# Designing a nanobody against a Coemansia thioredoxin domain

The target is a thioredoxin domain-containing protein from Coemansia, possibly just one domain of it: MPVTQISDLDELRTAIRSNDRVIVNFGAGCCKNCQIMEPIYDKLSNEYSNIVFISVPIDNDEAVVKKYKIEVIPTFKFFEHSVEAGEVTGAIVCALMKGVKMLTAV

The starting binder is a 125-residue nanobody (VHH): QVQLVETGGGLVQAGGSLRLSCAASGRTDGLYAMAWFRQAPGTEREFVALITWKGSTLYADSVKGRFVISRDNDKNMAYLQMNSLKSEDTAIYYCGATLVFFKSRAGRLDLYDYWGQGTQVTVSS

The two are predicted to dock like this:
């Protein structure tokens, strides 16, 4: 499935609540590490159709940053049955890939 | 590549205390969490405690209130303060580290990307 772009906090909360498995990429367009991870994130979204992949730009979005306590970008948060299950901080390809696999495992 | 080295093991009397240290070296900037596991003869490695780079901690029920995990991010160190030691705490203690964190899976060995070689803790009665 293509990556869903969400910039609104209420829309993000709804997407997390409505889907069994969600990954959220918190980043910014001007961020080099975020740009490095973007093609990998897009590839993973096409490989794992049972996961909803979301990207959230945190530029000028203090509400999102405060709600999810984003300190480093990119940050990937993993949600399972509407509950935050896991996290990766930084542009670490093997960590993102491992986190996706763990989200699909029992 | 990350290397983990445990120190601080030894022989201690029941009721005593010991402090284990785990030094991380190499490409440590991606480590999300460091953990302690232990293994007694004839058993599988079992979870003891975990600390994230943000300072969040998790403990196995068997050690809550007796063991305290802490870390020094500047030195890439994790510490396990073990108090009120019992004979059942006798084991090889292993330091593990993970690049990704899943709280409900903290006790799973496959969460951890790197392992130390272990340090022996022996609690005599």
């Amino acid at each position: 499935m293509p990556v869903t772009q969400i910039s609104d906090l209420d829309e993000l909360r709804t997407a997390i609540r409505s889907n069994d498995r969600v990954i959220v990429n918190f980043g910014a367009g001007c961020c080099k590490n975020c740009q490095i991870m973007e093609p990998i994130y897009d590839k993973l979204s096409n490989e794992y159709s049972n996961i909803v992949f979301i990207s959230v730009p945190i530029d000028n979005d203090e509400a999102v940053v405060k709600k999810y306590k984003i300190e480093v970008i990119p940050t990937f948060k993993f949600f399972e049955h509407s509950v935050e299950a896991g996290e990766v901080t930084g542009a670490i390809v093997c960590a993102l890939m491992k986190g996706v696999k763990m989200l699909t495992a029992v | 590549q990350v290397q983990l080295v445990e120190t601080g093991g030894g022989l201690v009397q029941a009721g005593g205390s010991l402090r284990l240290s785990c030094a991380a070296s190499g490409r440590t900037d991606g480590l999300y969490a460091m953990a302690w596991f232990r293994q007694a003869p004839g058993t599988e490695r079992e979870f003891v405690a975990l600390i994230t780079w943000k300072g969040s901690t998790l403990y196995a029920d068997s050690v809550k209130g007796r063991f305290v995990i802490s870390r020094d991010n500047d030195k890439n160190m994790a510490y396990l303060q073990m108090n009120s030691l019992k004979s059942e705490d006798t084991a090889i203690y292993y330091c593990g580290a993970t690049l990704v964190f899943f709280k409900s899976r903290a006790g799973r060995l496959d969460l951890y990307d790197y392992w130390g070689q272990g340090t022996q803790v022996t609690v005599s009665s």

The site comprises a target strand running from A85 to T89, a helix carrying A95, K98, G99, M102 and L103, and nearby residues including F78, E80 and I92. The nanobody's CDR3 pairs its backbone with the strand and lies against the helix, while CDR1 and CDR2 meet the area around target E87 and T89. Numbering is sequential along each chain and follows no antibody scheme.

All structures and effects on binding here are computed by a model, not measured. Each variant is built on the baseline, the best design so far, and compared with it.

## The CDR loops along the strand and helix

The first variant combines W53->R, T98->V, L99->T and F102->E, and ranks far lower than the starting design. The model cannot place it reliably. Binder F102 had rested against target F78, A85, G86, G99, M102 and L103, a greasy patch where a carboxylate would probably be costly. But binder W53 and L99 also had contacts to lose, so no single swap can be blamed.

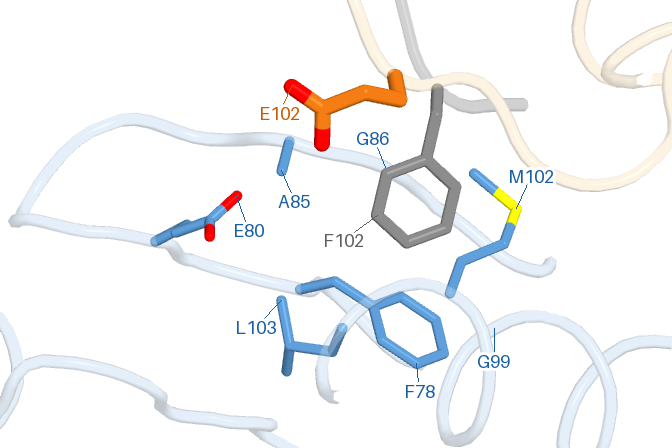
Binder F102->E beside target F78, E80, A85, G86, G99, M102 and L103, with the old side chain gray, the new one orange and target residues blue. The close-ups each come from a single predicted structure, whose polar contacts are dashed; the text counts only contacts that most of the models share.

With Y112->L alone, the modelled interface deteriorates sharply. Either side chain only grazes target K98, yet hydrogen bonds disappear elsewhere, from the binder's D110 backbone to target K98 and from binder R105 to the target A105 backbone. The tyrosine may help hold CDR3 in shape.

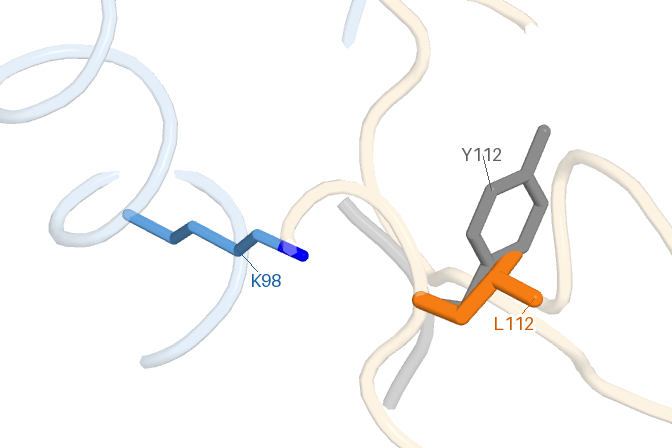
Binder Y112->L near target K98.

Together, K54->Y, F101->W, L111->G and D113->A are computed to be strongly unfavorable, and no dependable pose emerges. The swaps remove the charges behind the salt bridges from binder K54 to target E87 and from binder D113 to target K98, along with the leucine that lay against target M102. Their separate costs are unknown.

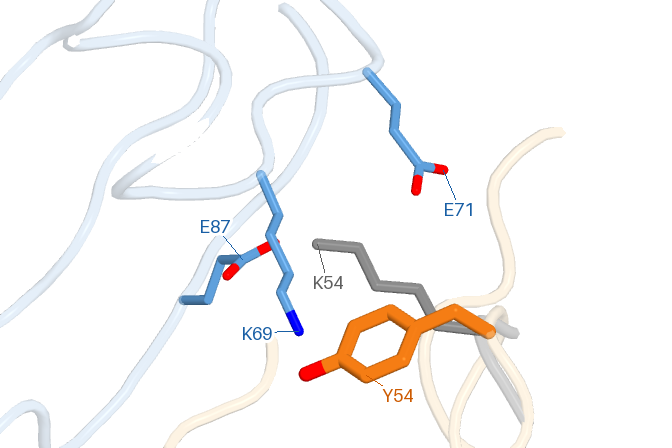
Binder K54->Y, with the variant laid onto the earlier design's pose, beside target K69, E71 and E87.

In CDR1, Y32->I scores about level with the baseline and is not kept. The tyrosine hydrogen-bonded to target E87 and leaned on E87 and T89, whereas isoleucine sits against E87 and V88 without that bond. Binder K54 gains a bond to the target K69 backbone, binder L99 reaches target I92, and binder R105 lets go of target A105. The gains and losses seem to cancel.

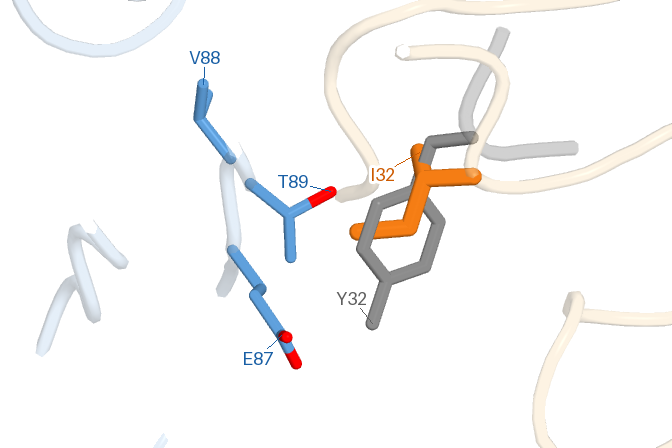
Binder Y32->I beside target E87, V88 and T89.

When Y32->I is joined by V100->D, F101->Y and R105->Q, the variant ranks far lower and has no trustworthy pose. Since the isoleucine was tolerated alone, suspicion falls on the CDR3 swaps. Aspartate puts a charge where valine fitted against target V88 and K98, and glutamine cannot reproduce arginine's salt bridge with target E80.

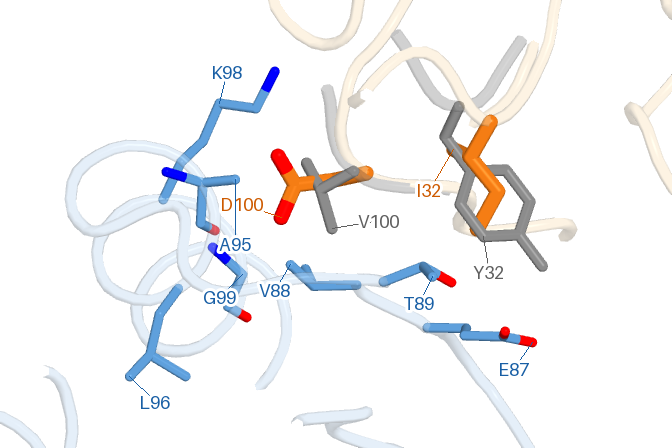
Binder V100->D and Y32->I with target E87, V88, T89, A95, L96, K98 and G99.

The set W53->R, F101->N, F102->L and R105->S also scores far below the baseline. Three aromatic side chains go at once, and serine has neither the reach nor the charge that binder R105 offered target E80. Without a credible pose, this says little about any one swap.

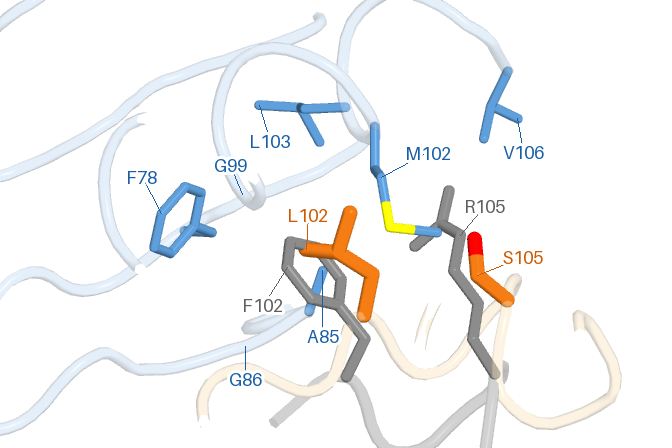
Binder F102->L and R105->S with target F78, A85, G86, G99, M102, L103 and V106.

## Around target I92 and K98

The single CDR3 swap L99->Y ranks higher and becomes the baseline. Leucine touched target A95 in the helix, while tyrosine lies against I92 in the adjoining loop. A broad ring plausibly covers that hydrophobic side chain well, enough to outweigh the loss of binder R105's bond to the target A105 backbone.

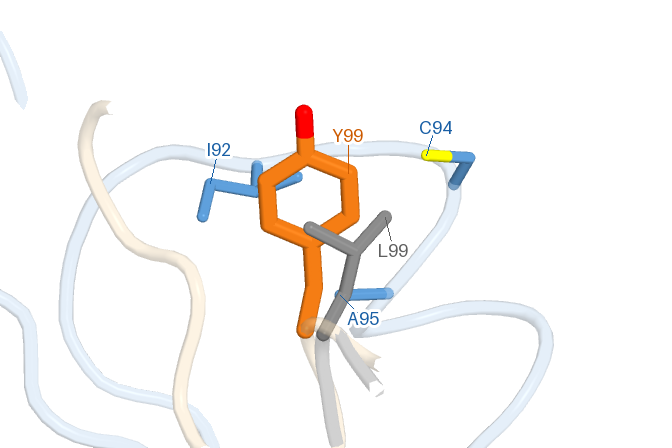
Binder L99->Y beside target I92, C94 and A95.

D110->E leaves the ranking essentially unchanged and is set aside. This binder residue hydrogen-bonds to target K98 through its backbone, which glutamate does just as aspartate did.

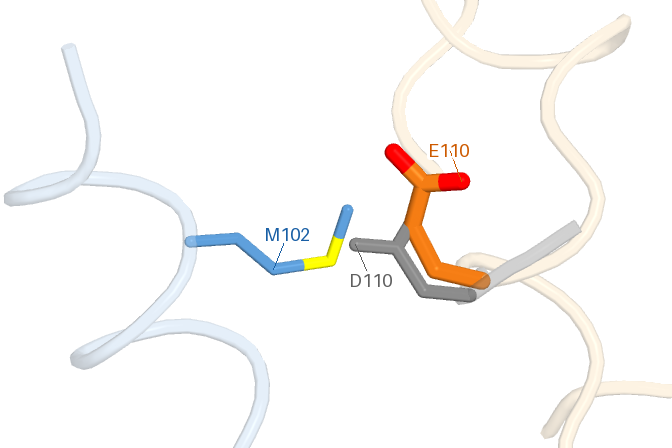
Binder D110->E near target M102.

With G30->A, Y99->E, K103->R and L111->F, the modelled interface deteriorates greatly. Binder positions 103 and 111 keep their contacts, and position 30 remains peripheral. The glutamate, however, only brushes target I92, C94 and A95, and the backbone bond to target K98 from binder D110 is lost, although binder T98 gains a bond to that lysine. Giving up the ring on target I92 is a plausible cause, but is not isolated here.

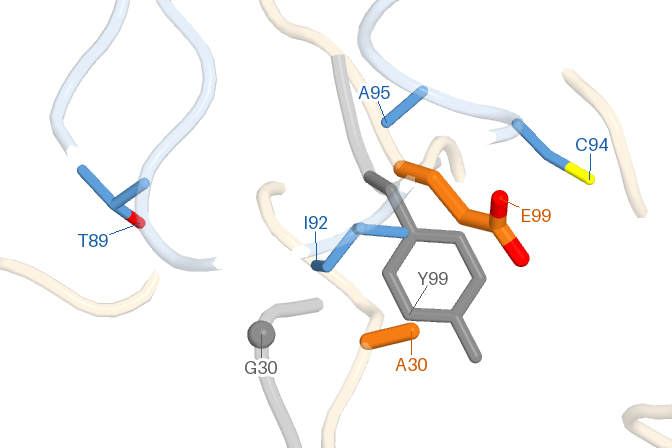
Binder Y99->E and G30->A with target T89, I92, C94 and A95.

## The strand at target E87 and its flanks

On its own, Y32->E is computed to be unfavorable. The glutamate hydrogen-bonds to target T89, including its backbone, and binder K54 picks up the target K69 backbone. But a hydrogen bond to target E87 gives way to a close approach of negative charges, and in this setting the repulsion may outweigh the gains.

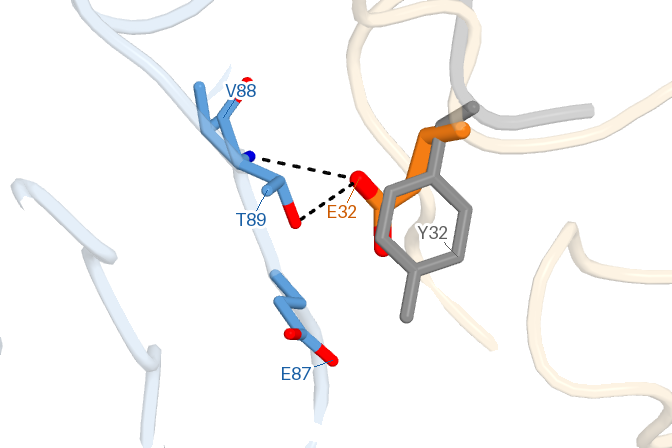
Binder Y32->E beside target E87, V88 and T89.

A variant carrying D29->E, F101->W, L111->S and Y112->D ranks much lower. Binder D110 and the new D112 form salt bridges with target K98, but much else loosens. Tryptophan loses the backbone pairing with target E87, serine gives up the hold on target K98 and M102, and binder R105 releases target E80 and the M102 backbone. Added charge pairs apparently cannot make up for a poorly seated loop.

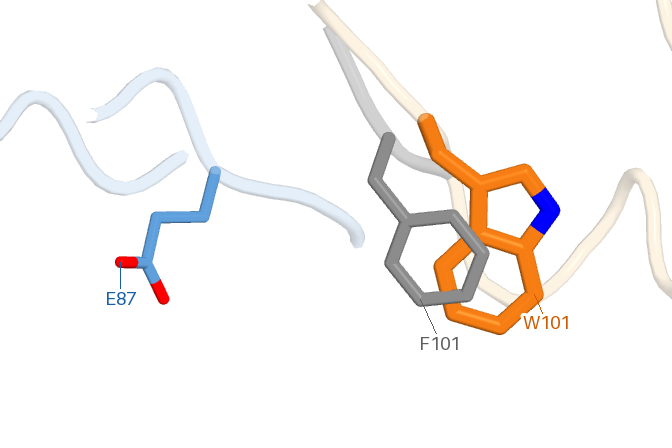
Binder F101->W near target E87.

D29->L, K54->Y, D110->Y and Y112->F together score far below the baseline. New packing appears, with binder L29 on target I92, Y54 on target E71 and Y110 on target M102, and binder L31 pairs with the target T89 backbone. Meanwhile target E87 loses both its salt bridge to binder position 54 and its contact with binder Y32. That may be a poor trade, though the swaps at 110 and 112 could also contribute.

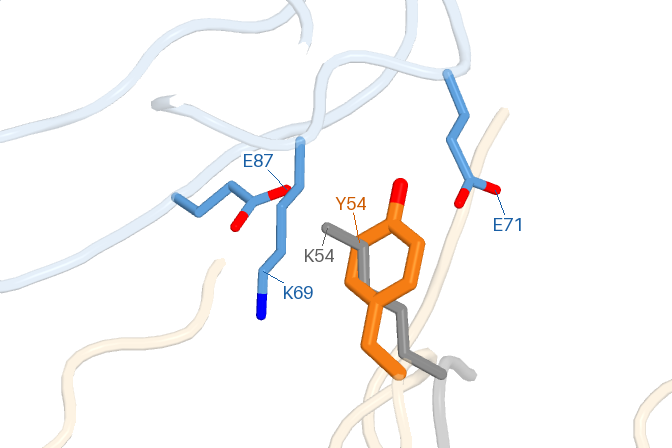
Binder K54->Y beside target K69, E71 and E87.

F101->H by itself is strongly unfavorable in the computed ranking. The backbone pairing with target E87 survives, binder W53 slips off target E71, and binder R105 regains target A105. These small shifts hardly explain so large a drop, though phenylalanine may support the loop in a way the more polar ring cannot.

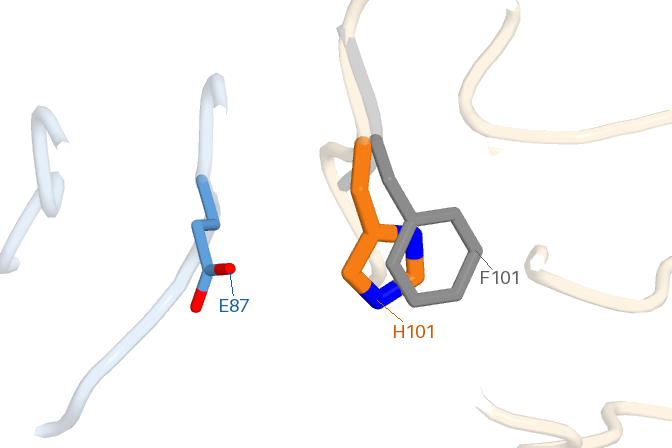
Binder F101->H near target E87.

## The helix face and the patch at target F78

Y112->I ranks lower, though by less than leucine did against the earlier baseline. The glancing contact with target K98 is unchanged and offers no explanation. With both aliphatic replacements unfavorable, a structural role for the tyrosine looks more likely.

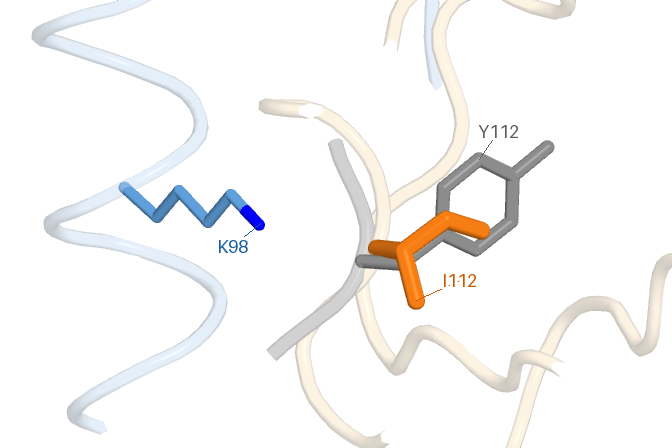
Binder Y112->I near target K98.

D110->N makes no appreciable difference to the ranking, and the baseline stays. The backbone bond to target K98 persists, suggesting that this binder position does not need a negative charge.

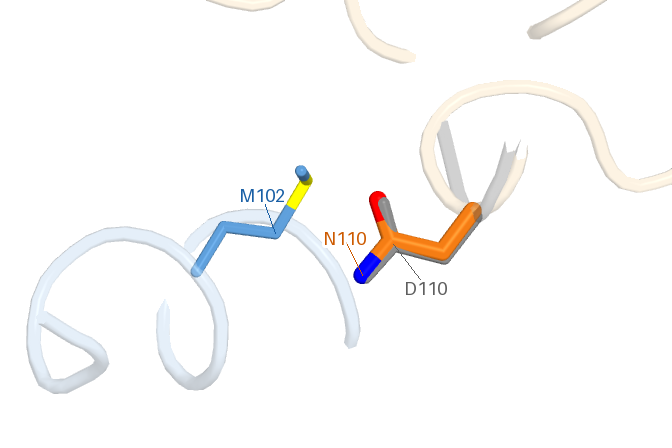
Binder D110->N near target M102.

After F102->N, the modelled interface deteriorates severely. Phenylalanine filled the patch formed by target F78, G99, M102, L103 and the strand, while asparagine merely skims E80, A85, G86 and M102. A regained bond from binder R105 to target A105 does not compensate. This lone swap argues that the patch needs a hydrophobic occupant.

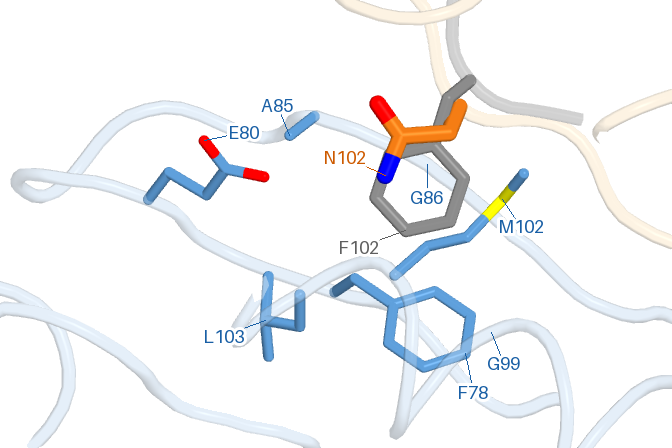
Binder F102->N among target F78, E80, A85, G86, G99, M102 and L103.

The combination Y32->E, F102->L, A106->V and D110->E scores above the baseline, and all four swaps are carried forward. Leucine covers less of the patch but still meets target F78, G99 and M102. Next to it, binder S104 gains a hydrogen bond to target E80, and binder R105 bonds to the backbone of target L103 and A105. Binder E32 again bonds to target T89 despite the nearby E87, and now also rests on V88, while binder W53 comes off target T89. Binder V106 makes no stable target contact, and E110 keeps its backbone bond.

The smaller leucine may let CDR3 settle more closely, but no swap can take the credit. Y32->E alone was unfavorable, D110->E alone was neutral, and the other two are never tested singly.

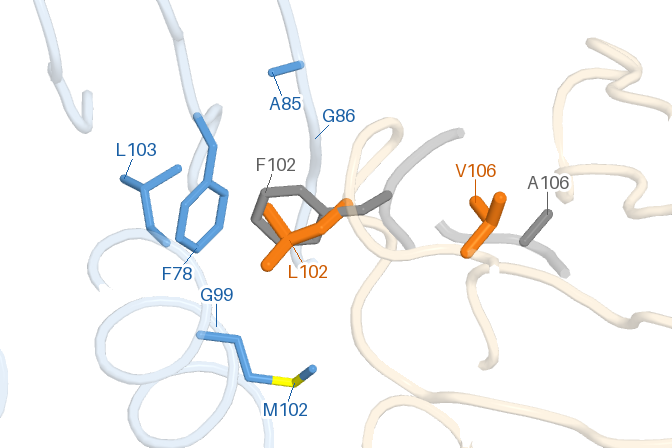
Binder F102->L and A106->V with target F78, A85, G86, G99, M102 and L103.

On this new baseline, E110->W ranks far lower. Tryptophan retains the backbone bond to target K98 and adds packing against target K101 and M102, so the contacts do not account for the fall. Since aspartate, glutamate and asparagine are all tolerated, the bulky ring may strain the loop or sit poorly near the target's lysines.

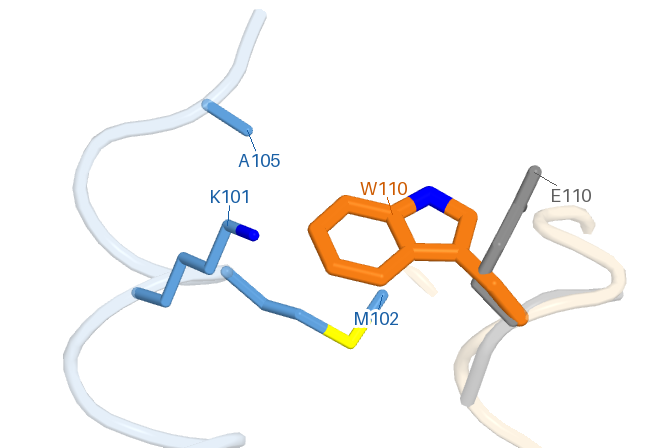
Binder E110->W beside target K101, M102 and A105.

## What the target asks of a binder

The best design carries Y32->E, L99->Y, F102->L, A106->V and D110->E. It ranks far higher than the start, and its interface is predicted with confidence.

Its sequence is: QVQLVETGGGLVQAGGSLRLSCAASGRTDGLEAMAWFRQAPGTEREFVALITWKGSTLYADSVKGRFVISRDNDKNMAYLQMNSLKSEDTAIYYCGATYVFLKSRVGRLELYDYWGQGTQVTVSS

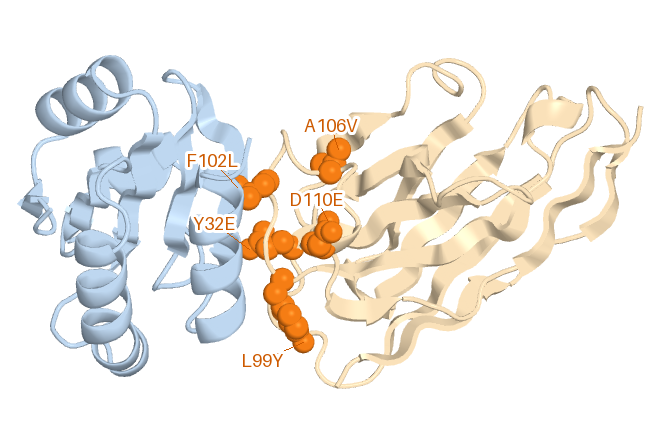
The whole final complex, with the target pale blue, the binder pale orange and the side chains that differ from the start as orange spheres.

The predictions favor a CDR3 that pairs its backbone with target E87 and A85, through binder F101 and K103, while covering the adjacent hydrophobic surface. Binder position 102 needs a nonpolar side chain against target F78, G99 and M102: phenylalanine serves, as does leucine in the final combination. Tyrosine is preferred at binder 99 over target I92, and binder V100 and L111 add packing along the helix.

Charge pairs border this core in every baseline: binder K54 with target E87, binder R105 with target E80, and binder D113 with target K98. They look worth keeping, although none is tested alone. Binder 110 accepts modest polar or acidic side chains. Binder 32 takes tyrosine or isoleucine, with glutamate favored only alongside the other final swaps.

The predictions disfavor a small polar residue at binder 102, tryptophan at 110, histidine in place of F101, and aliphatic replacements for Y112. Those last two positions appear to matter more than their side-chain contacts with the target suggest, so the shape of CDR3 deserves as much care as the surface it touches.